Designing a Nanobody Against a Staphylococcal DsbA Family Protein

The target is a DsbA family protein from Staphylococcus, possibly a single domain of it. The site is mostly helical, with an adjoining loop and a little strand.

Target sequence: MGSNESNAKVVLYGDLRCPHCKDFHKNTFPRIKKDYIDKGKISFEYRDLGILGFGSFKLGKLSYVIDKHAPNEYWNYIDAALNINANPDKLISDLNVSKNIRDKIKKDYKEKIIMLQKMEYINVVN

Starting nanobody: EVQLVESGGGLVQAGGSLRLSCVASGITISISLMAWYRQPPGNERDWVATIFRDKTLYADSVKGRFTVSRDNAKNTLYLQMNSLEPEDTATYYCWDFFRDIWGQGTLVTVSS

The predicted pose of the binder on its target:
């Protein structure tokens, strides 16, 4: 988000299920966007950590899948996930993309989640 | 930009040991799901080991001989390979699950 030619780059590491990340997005980020990002003073990148359980891990992986196939929708996804307690299927359905791109996102995401579930199955309980 | 760079491959005799390194930039290894894969000559890429947080998983073929670990201060992933066998000959790759990024690989050759 922001201009490639800005003077500084800020990278935020967070988790889409983290209440503090949701609070920051709601109460602090709009001011940073208005005063710095929209004025071209900084560029801003969000990187998901997926550390608050399997639900947050899936949302984090989906963020990277969306950035790959539909980068113009990346920030809409981050905003939706931080403001709404929705599952990945709902968040994919809400993307403003063609059917072809939505199908690519679904396929890529499912393949990666199936791979991860195989590892967690071996890795056992909790 | 995200980059993974493997090193530490080489020629080793059966029964020997090697330690592979994967230096990461643009990601923080301590919070990532990282894995080692290997591709034997003329074959498909096979899973070897995974590390995430305090959990590790190993393929049956390497269990007890290989150990995955990391050094968070150096942002580096390791694969310690002991009791090497000719069947372990392959190009070894590190992989970041979230970004689906691979390193360029490091060749390990185990001679009998």
């Amino acid at each position: 988000m922001g201009s490639n030619e800005s003077n500084a780059k800020v990278v935020l590491y967070g988790d889409l299920r983290c209440p503090h990340c949701k609070d920051f997005h709601k109460n602090t980020f709009p001011r940073i966007k208005k005063d710095y990002i929209d004025k071209g003073k900084i560029s801003f990148e969000y990187r998901d950590l997926g550390i608050l359980g399997f639900g947050s891990f899936k949302l984090g992986k989906l963020s990277y899948v969306i950035d790959k196939h539909a980068p113009n929708e990346y920030w809409n996804y981050i905003d939706a996930a931080l403001n709404i307690n929705a599952n990945p299927d709902k968040l994919i359905s809400d993307l403003n993309v063609s059917k072809n791109i939505r199908d690519k996102i679904k396929k890529d995401y499912k393949e990666k989640i199936i791979m991860l579930q195989k590892m967690e199955y071996i890795n056992v309980v909790n | 930009e995200v980059q993974l760079v493997e090193s530490g491959g080489g020629l080793v005799q059966a029964g020997g040991s090697l330690r592979l390194s994967c230096v990461a930039s643009g990601i923080t290894i301590s919070i990532s799901l990282m894995a080692w894969y290997r591709q034997p000559p003329g074959n498909e890429r096979d899973w070897v080991a995974t590390i995430f947080r305090d959990k590790t998983l190993y393929a049956d073929s390497v269990k007890g001989r290989f150990t995955v670990s990391r050094d968070n201060a150096k942002n580096t992933l390791y694969l310690q390979m002991n009791s090497l066998e000719p069947e372990d000959t392959a190009t070894y790759y590190c992989w970041d699950f979230f970004r689906d990024i691979w390193g360029q690989g490091t060749l390990v050759t185990v001679s009998s």

All structures and outcomes here are computed, and none has been measured. Numbering runs sequentially along each chain, not by an antibody scheme, and residues belong to the binder unless marked as the target's. Each mutant is compared with the template, the best design so far. The starting nanobody has no reliably predicted pose.

1. Q: Categorise L to Y at position 33, K to Y at 55 and L to N at 57: affinity-enhancing, affinity-reducing or affinity-neutral? A: Predicted to be roughly affinity-neutral. These CDR1 and CDR2 substitutions leave the pose unresolved, with no contacts to interpret. The template stays.

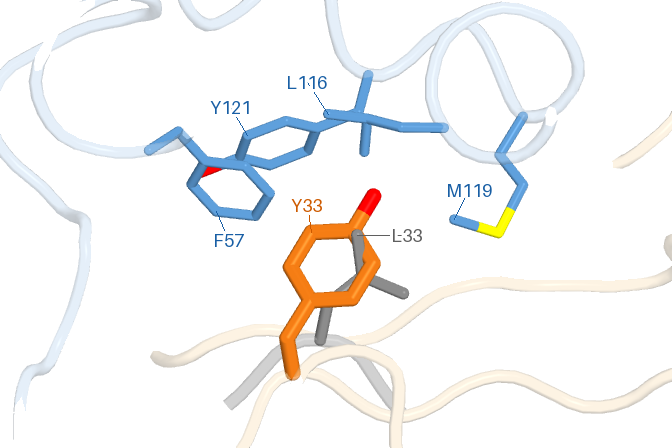
L to Y at position 33 near target F57, L116 and M119, with the old side chain gray, the new one orange and target residues blue. Only one of the repeated predictions is pictured each time, with dashes for its possible hydrogen bonds; the description keeps to bonds found in a majority of the models.

2. Q: With T to A at position 50, K to V at 55 and F to D at 97, does the mutant bind less or more avidly? A: More avidly, by prediction, and it becomes the template. A pose emerges. In CDR2, A50 rests on target M115 and M119, and V55 on target M119, I122 and N123. In CDR3, D97 meets target F57 and makes a salt bridge and a backbone hydrogen bond to target K61. Small nonpolar groups plausibly suit the methionines, and an acid the lysine, but no single substitution can be credited.

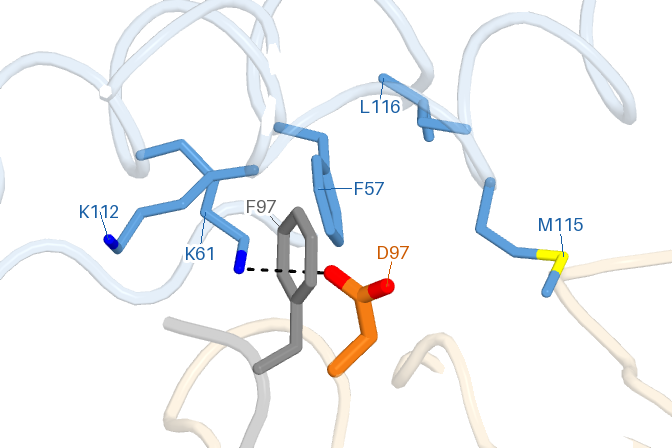
F to D at position 97, with target F57 and K61.

3. Q: Would F to V at position 52, T to R at 56 and D to L at 97 loosen the grip? A: Yes, the predicted grip loosens greatly, and the pose becomes uncertain. In the template, F52 in CDR2 covers target G53, F54, F57, L116 and M119, while T56 only grazes the surface. Both the lost ring and the lost D97 charge may contribute.

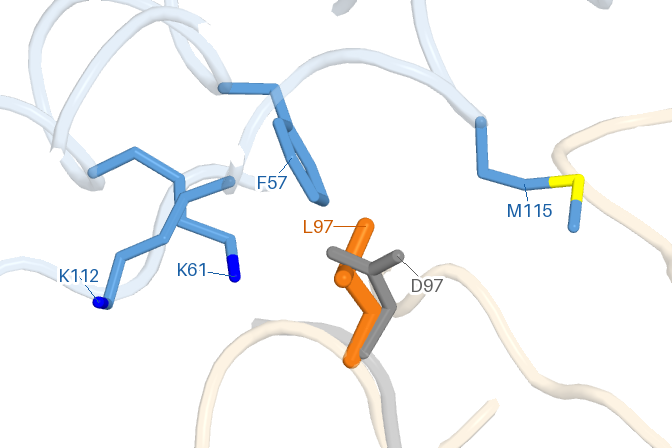
D to L at position 97, laid onto the earlier pose beside target F57 and K61.

4. Q: What do I to V at position 51 and F to L at 98 mean for target engagement? A: Weaker engagement is predicted. Either residue at 51 merely brushes target M119. In CDR3, F98 spans target D48, L49, G50, F57, G60, K61 and Y64. Leucine keeps only target F57, K61 and Y64, and a backbone hydrogen bond to that lysine apparently fails to compensate.

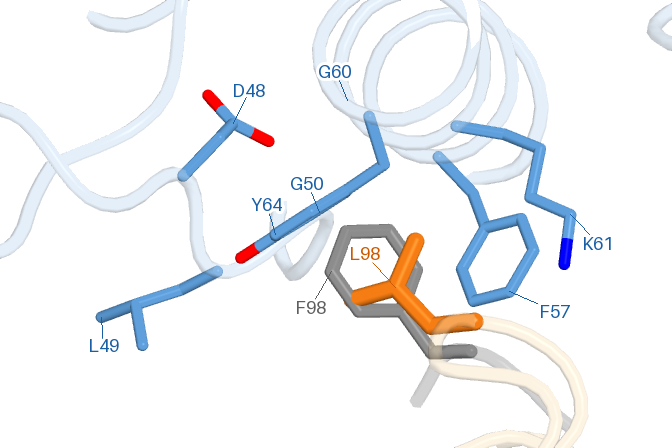
F to L at position 98, with target D48, L49, G50, F57 and Y64.

5. Q: Is R to Y at position 53 affinity-enhancing, affinity-reducing or affinity-neutral? A: About affinity-neutral, as modelled, so R53 stays. Both versions of this CDR2 residue hydrogen-bond to the backbone of target I51. Tyrosine also leans on target G53, without evident benefit.

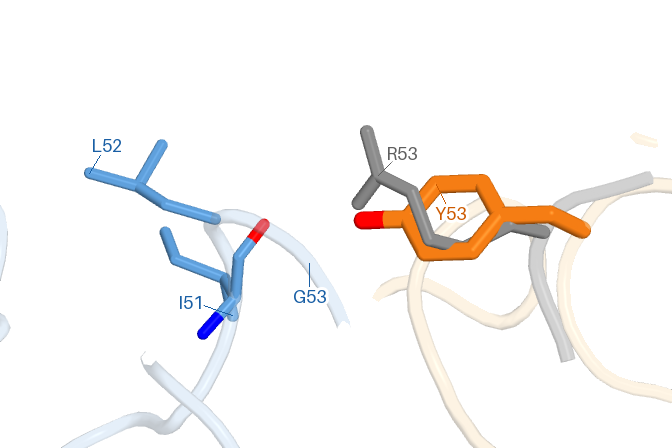
R to Y at position 53, with target I51, L52 and G53.

6. Q: May I ask whether L to V at position 33 with F to E at 98 binds less or more avidly? A: Far less avidly, by prediction, with no dependable pose. L33 normally nestles against target F57, M115, L116 and M119. Valine may fall short of them, while glutamate puts a charge where the F98 ring sits. Either could be responsible.

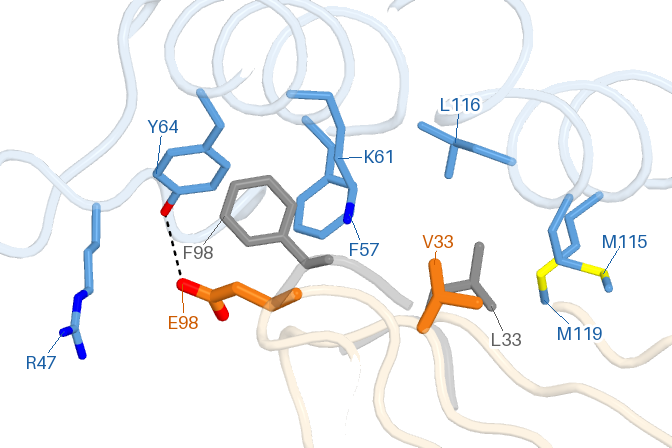
F to E at position 98 and L to V at 33, with target F57, Y64 and M119.

7. Q: Would F to L at position 98, alone, loosen the grip? A: Yes, the modelled grip loosens. Contacts with target D48, L49, G50 and G60 vanish again. With the substitution isolated, we can infer that leucine is too small to fill the space the flat ring occupies.

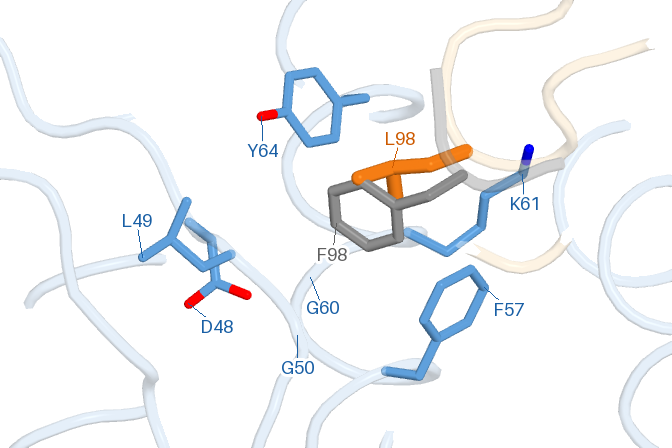
F to L at position 98, with target F57, G60, K61 and Y64.

8. Q: What follows for engagement from F to L at position 52? A: Much weaker predicted engagement, and no settled pose. Leucine is still hydrophobic, so the patch around target F54 and F57 seems to need the breadth or aromatic character of a ring.

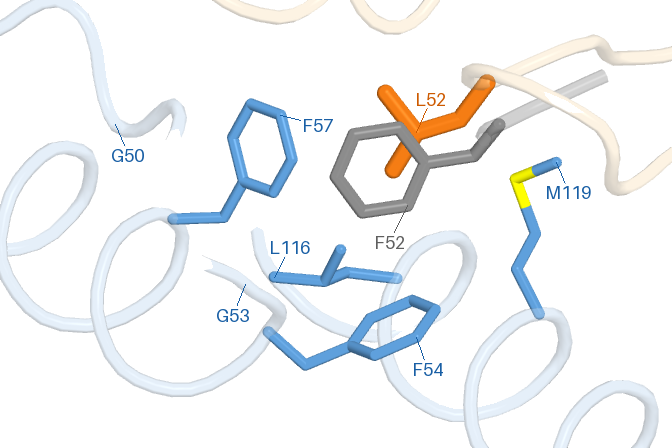
F to L at position 52, with target F54, F57, L116 and M119.

9. Q: How would you categorise R to V at position 53? A: Affinity-reducing, by prediction. Valine makes no lasting contact, and the hydrogen bond to the backbone of target I51 is gone. Since arginine and tyrosine fare alike, a long hydrogen-bond donor appears to matter more than charge.

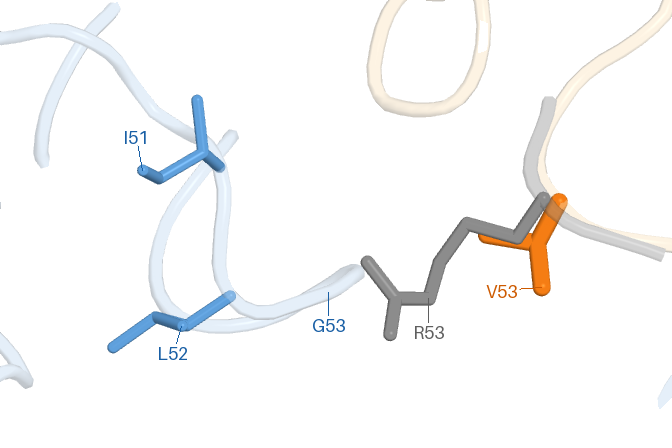
R to V at position 53, with target I51, L52 and G53.

10. Q: With V to W at position 55, does the nanobody bind less or more avidly? A: Far less avidly in the model, which can no longer place it reliably. Valine fits against target M119, I122 and N123, where tryptophan is probably too bulky.

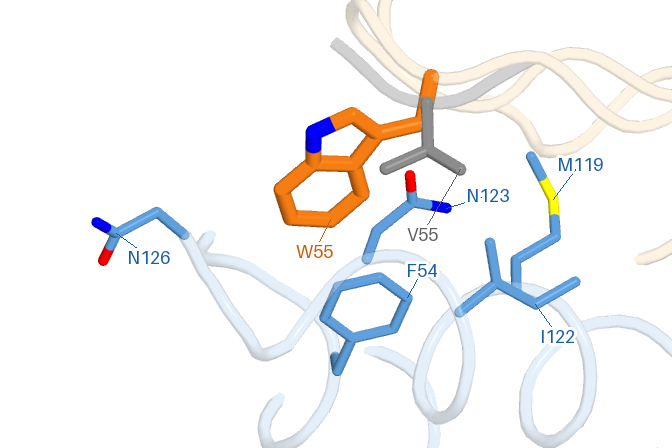
V to W at position 55, with target M119, I122 and N123.

11. Q: Would a mutant with I to F at position 31, D to E at 97 and F to L at 98 lose grip? A: Yes, its predicted grip loosens sharply, leaving no clear pose. Leucine at 98 costs less on its own, which suggests added harm from enlarging I31 against target I51, lengthening the acid beside target K61, or both.

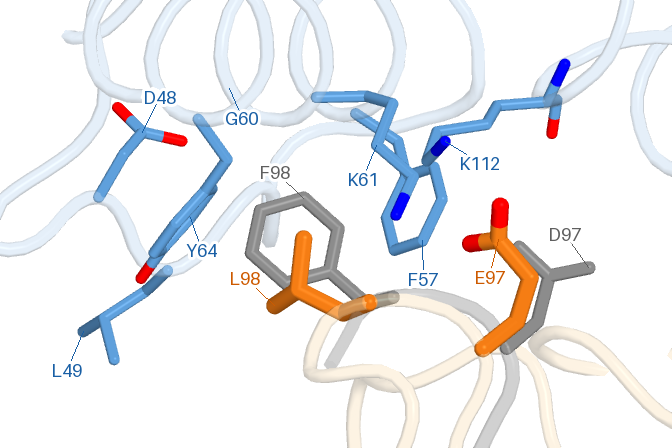
F to L at position 98 and D to E at 97, with target F57, K61 and Y64.

12. Q: Can you predict the consequence of D to E at position 100 for engagement? A: Stronger engagement is expected, and this becomes the template. In CDR3, D100 has no stable contact, whereas E100 forms salt bridges with target K61 and K112 and lies against the latter. One extra methylene seems to supply the reach. D97 gives up its own salt bridge to target K61, yet the balance is favorable.

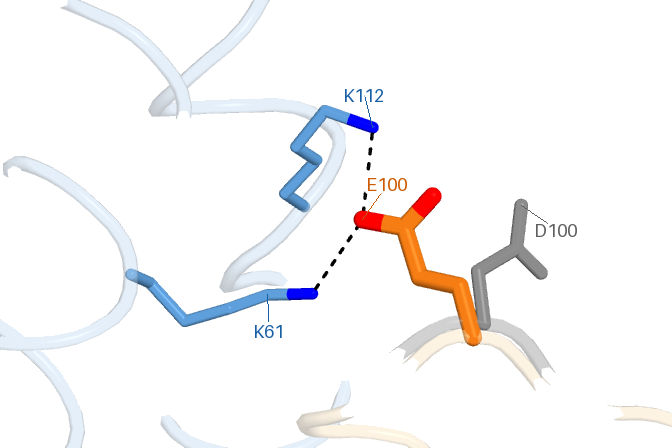
D to E at position 100, with target K61 and K112.

13. Q: Which category fits I to F at position 51, F to W at 98 and E to D at 100? A: Affinity-reducing, as computed. Position 51 still only skims target M119. W98 loses contact with target D48 and the backbone hydrogen bond that F98 now makes to target K61. The salt bridges from position 100 disappear, though D97 regains its own. Undoing the previous gain may explain the result, so tryptophan cannot be judged separately.

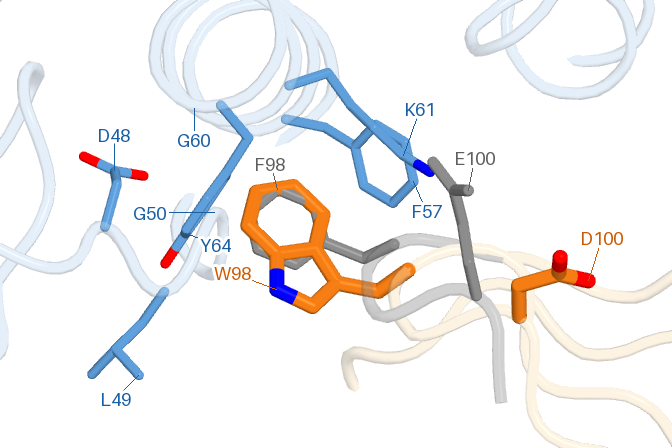
F to W at position 98 and E to D at 100, with target D48, K61 and Y64.

14. Q: Does L to R at position 57 with D to G at 97 bind less or more avidly? A: Far less avidly, by prediction, without a trustworthy pose. L57 in CDR2 lies along target K118, M119 and I122, where arginine would meet like charge and nonpolar surface. Glycine removes the side chain beside target F57 and may make CDR3 floppier.

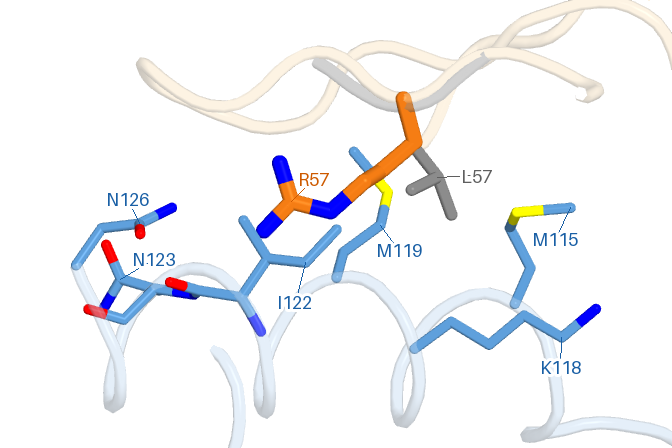
L to R at position 57, laid onto the earlier pose beside target K118, M119 and I122.

15. Q: Would T to I at position 28 and I to L at 31 loosen the grip? A: No, the predicted grip tightens, and both CDR1 substitutions enter the template. Position 28 has no persistent contact either way, and 31 touches target I51 before and after. The contacts do not explain the gain.

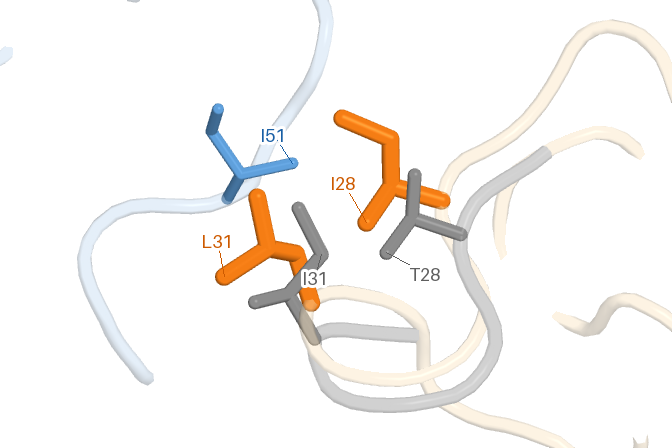
I to L at position 31 and T to I at 28, with target I51.

16. Q: What happens to engagement with L to A at position 33, L to V at 57 and R to V at 99? A: Much weaker engagement is predicted, with the pose undetermined. R99 hardly reaches target L49, so trimming the leucines around target M119 is the likelier cause, though unproven.

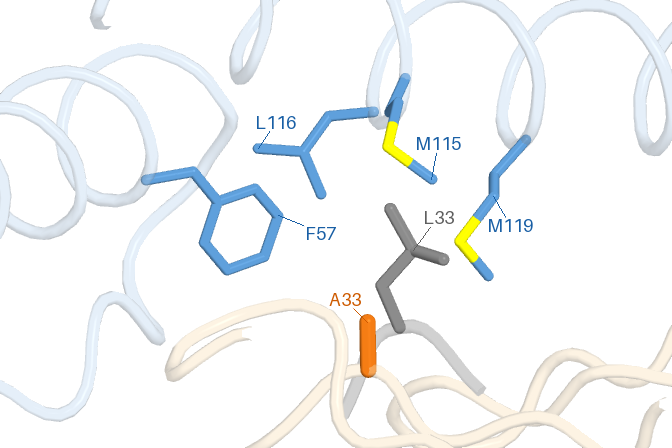
L to A at position 33, with target F57, M115, L116 and M119.

17. Q: Categorise T to I at position 56: enhancing, reducing or neutral? A: Roughly neutral for predicted affinity, so T56 stays. Either residue sits at the fringe, just reaching target M119. Neighboring L57 loses contact with that methionine at no apparent cost.

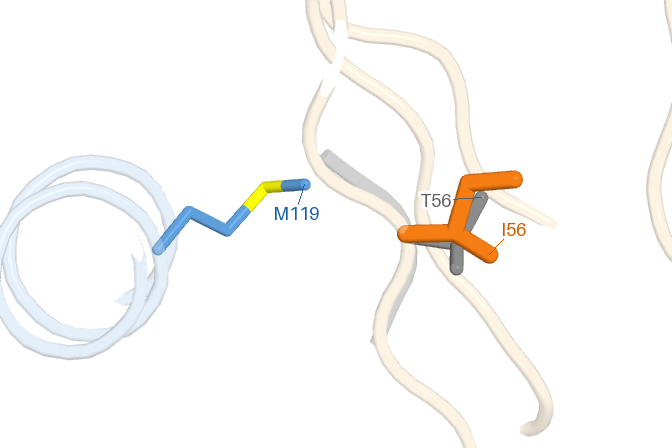
T to I at position 56, with target M119.

18. Q: With D to F at position 97 and E to D at 100, does the mutant bind less or more avidly? A: Far less avidly, as modelled, and no convincing pose remains. Earlier designs with D100 hold a pose when D97 pairs with target K61. Reverting both positions plausibly leaves that lysine without an acidic partner.

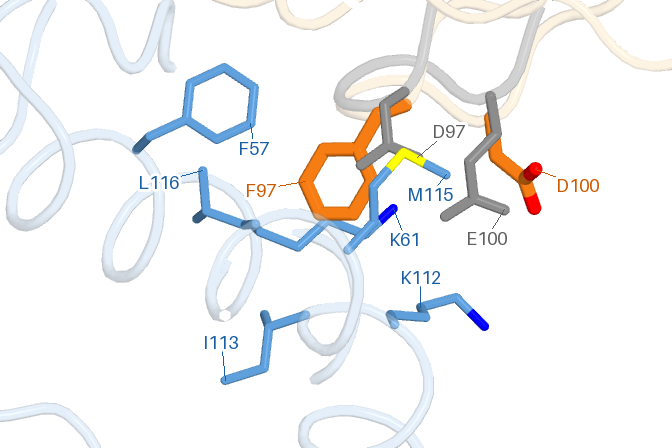
D to F at position 97 and E to D at 100, with target F57, K61 and K112.

The best design overall is mutant 15: EVQLVESGGGLVQAGGSLRLSCVASGIIISLSLMAWYRQPPGNERDWVAAIFRDVTLYADSVKGRFTVSRDNAKNTLYLQMNSLEPEDTATYYCWDDFREIWGQGTLVTVSS

It carries I28, L31, A50, V55, D97 and E100. It is predicted to bind far better than the start, with moderate confidence in the interface.

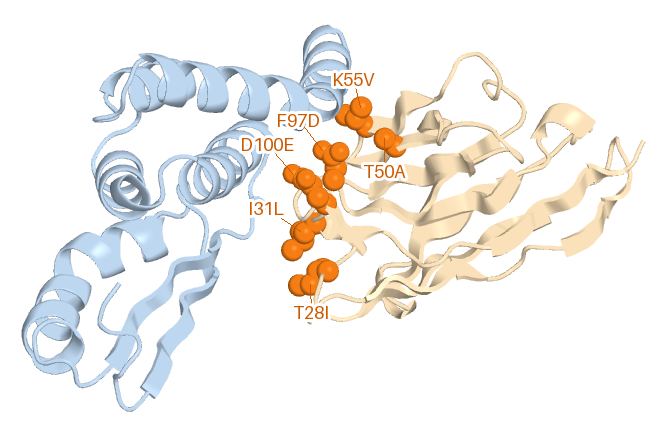
The final complex, with the target pale blue, the binder pale orange and side chains that differ from the start as orange spheres.

What, then, does this target want? The predictions favor phenylalanine at 52 and 98, where leucine is an inadequate replacement. Along the helical surface from target M115 to N123, they favor fitted nonpolar side chains: leucines at 33 and 57, small A50 and compact V55, with framework W47 also meeting target M115. At the loop around target I51, they favor a long hydrogen-bond donor at 53, plus L31, whose benefit is seen only together with I28. For target K61 and K112, they favor an acid with glutamate's reach at 100, alongside D97.

The predictions argue against shrinking the aromatic residues, crowding position 55 or removing the donor at 53. Less certainly, because those substitutions come in groups, they also discourage replacing D97, trimming the leucines or putting charge at 57 or 98.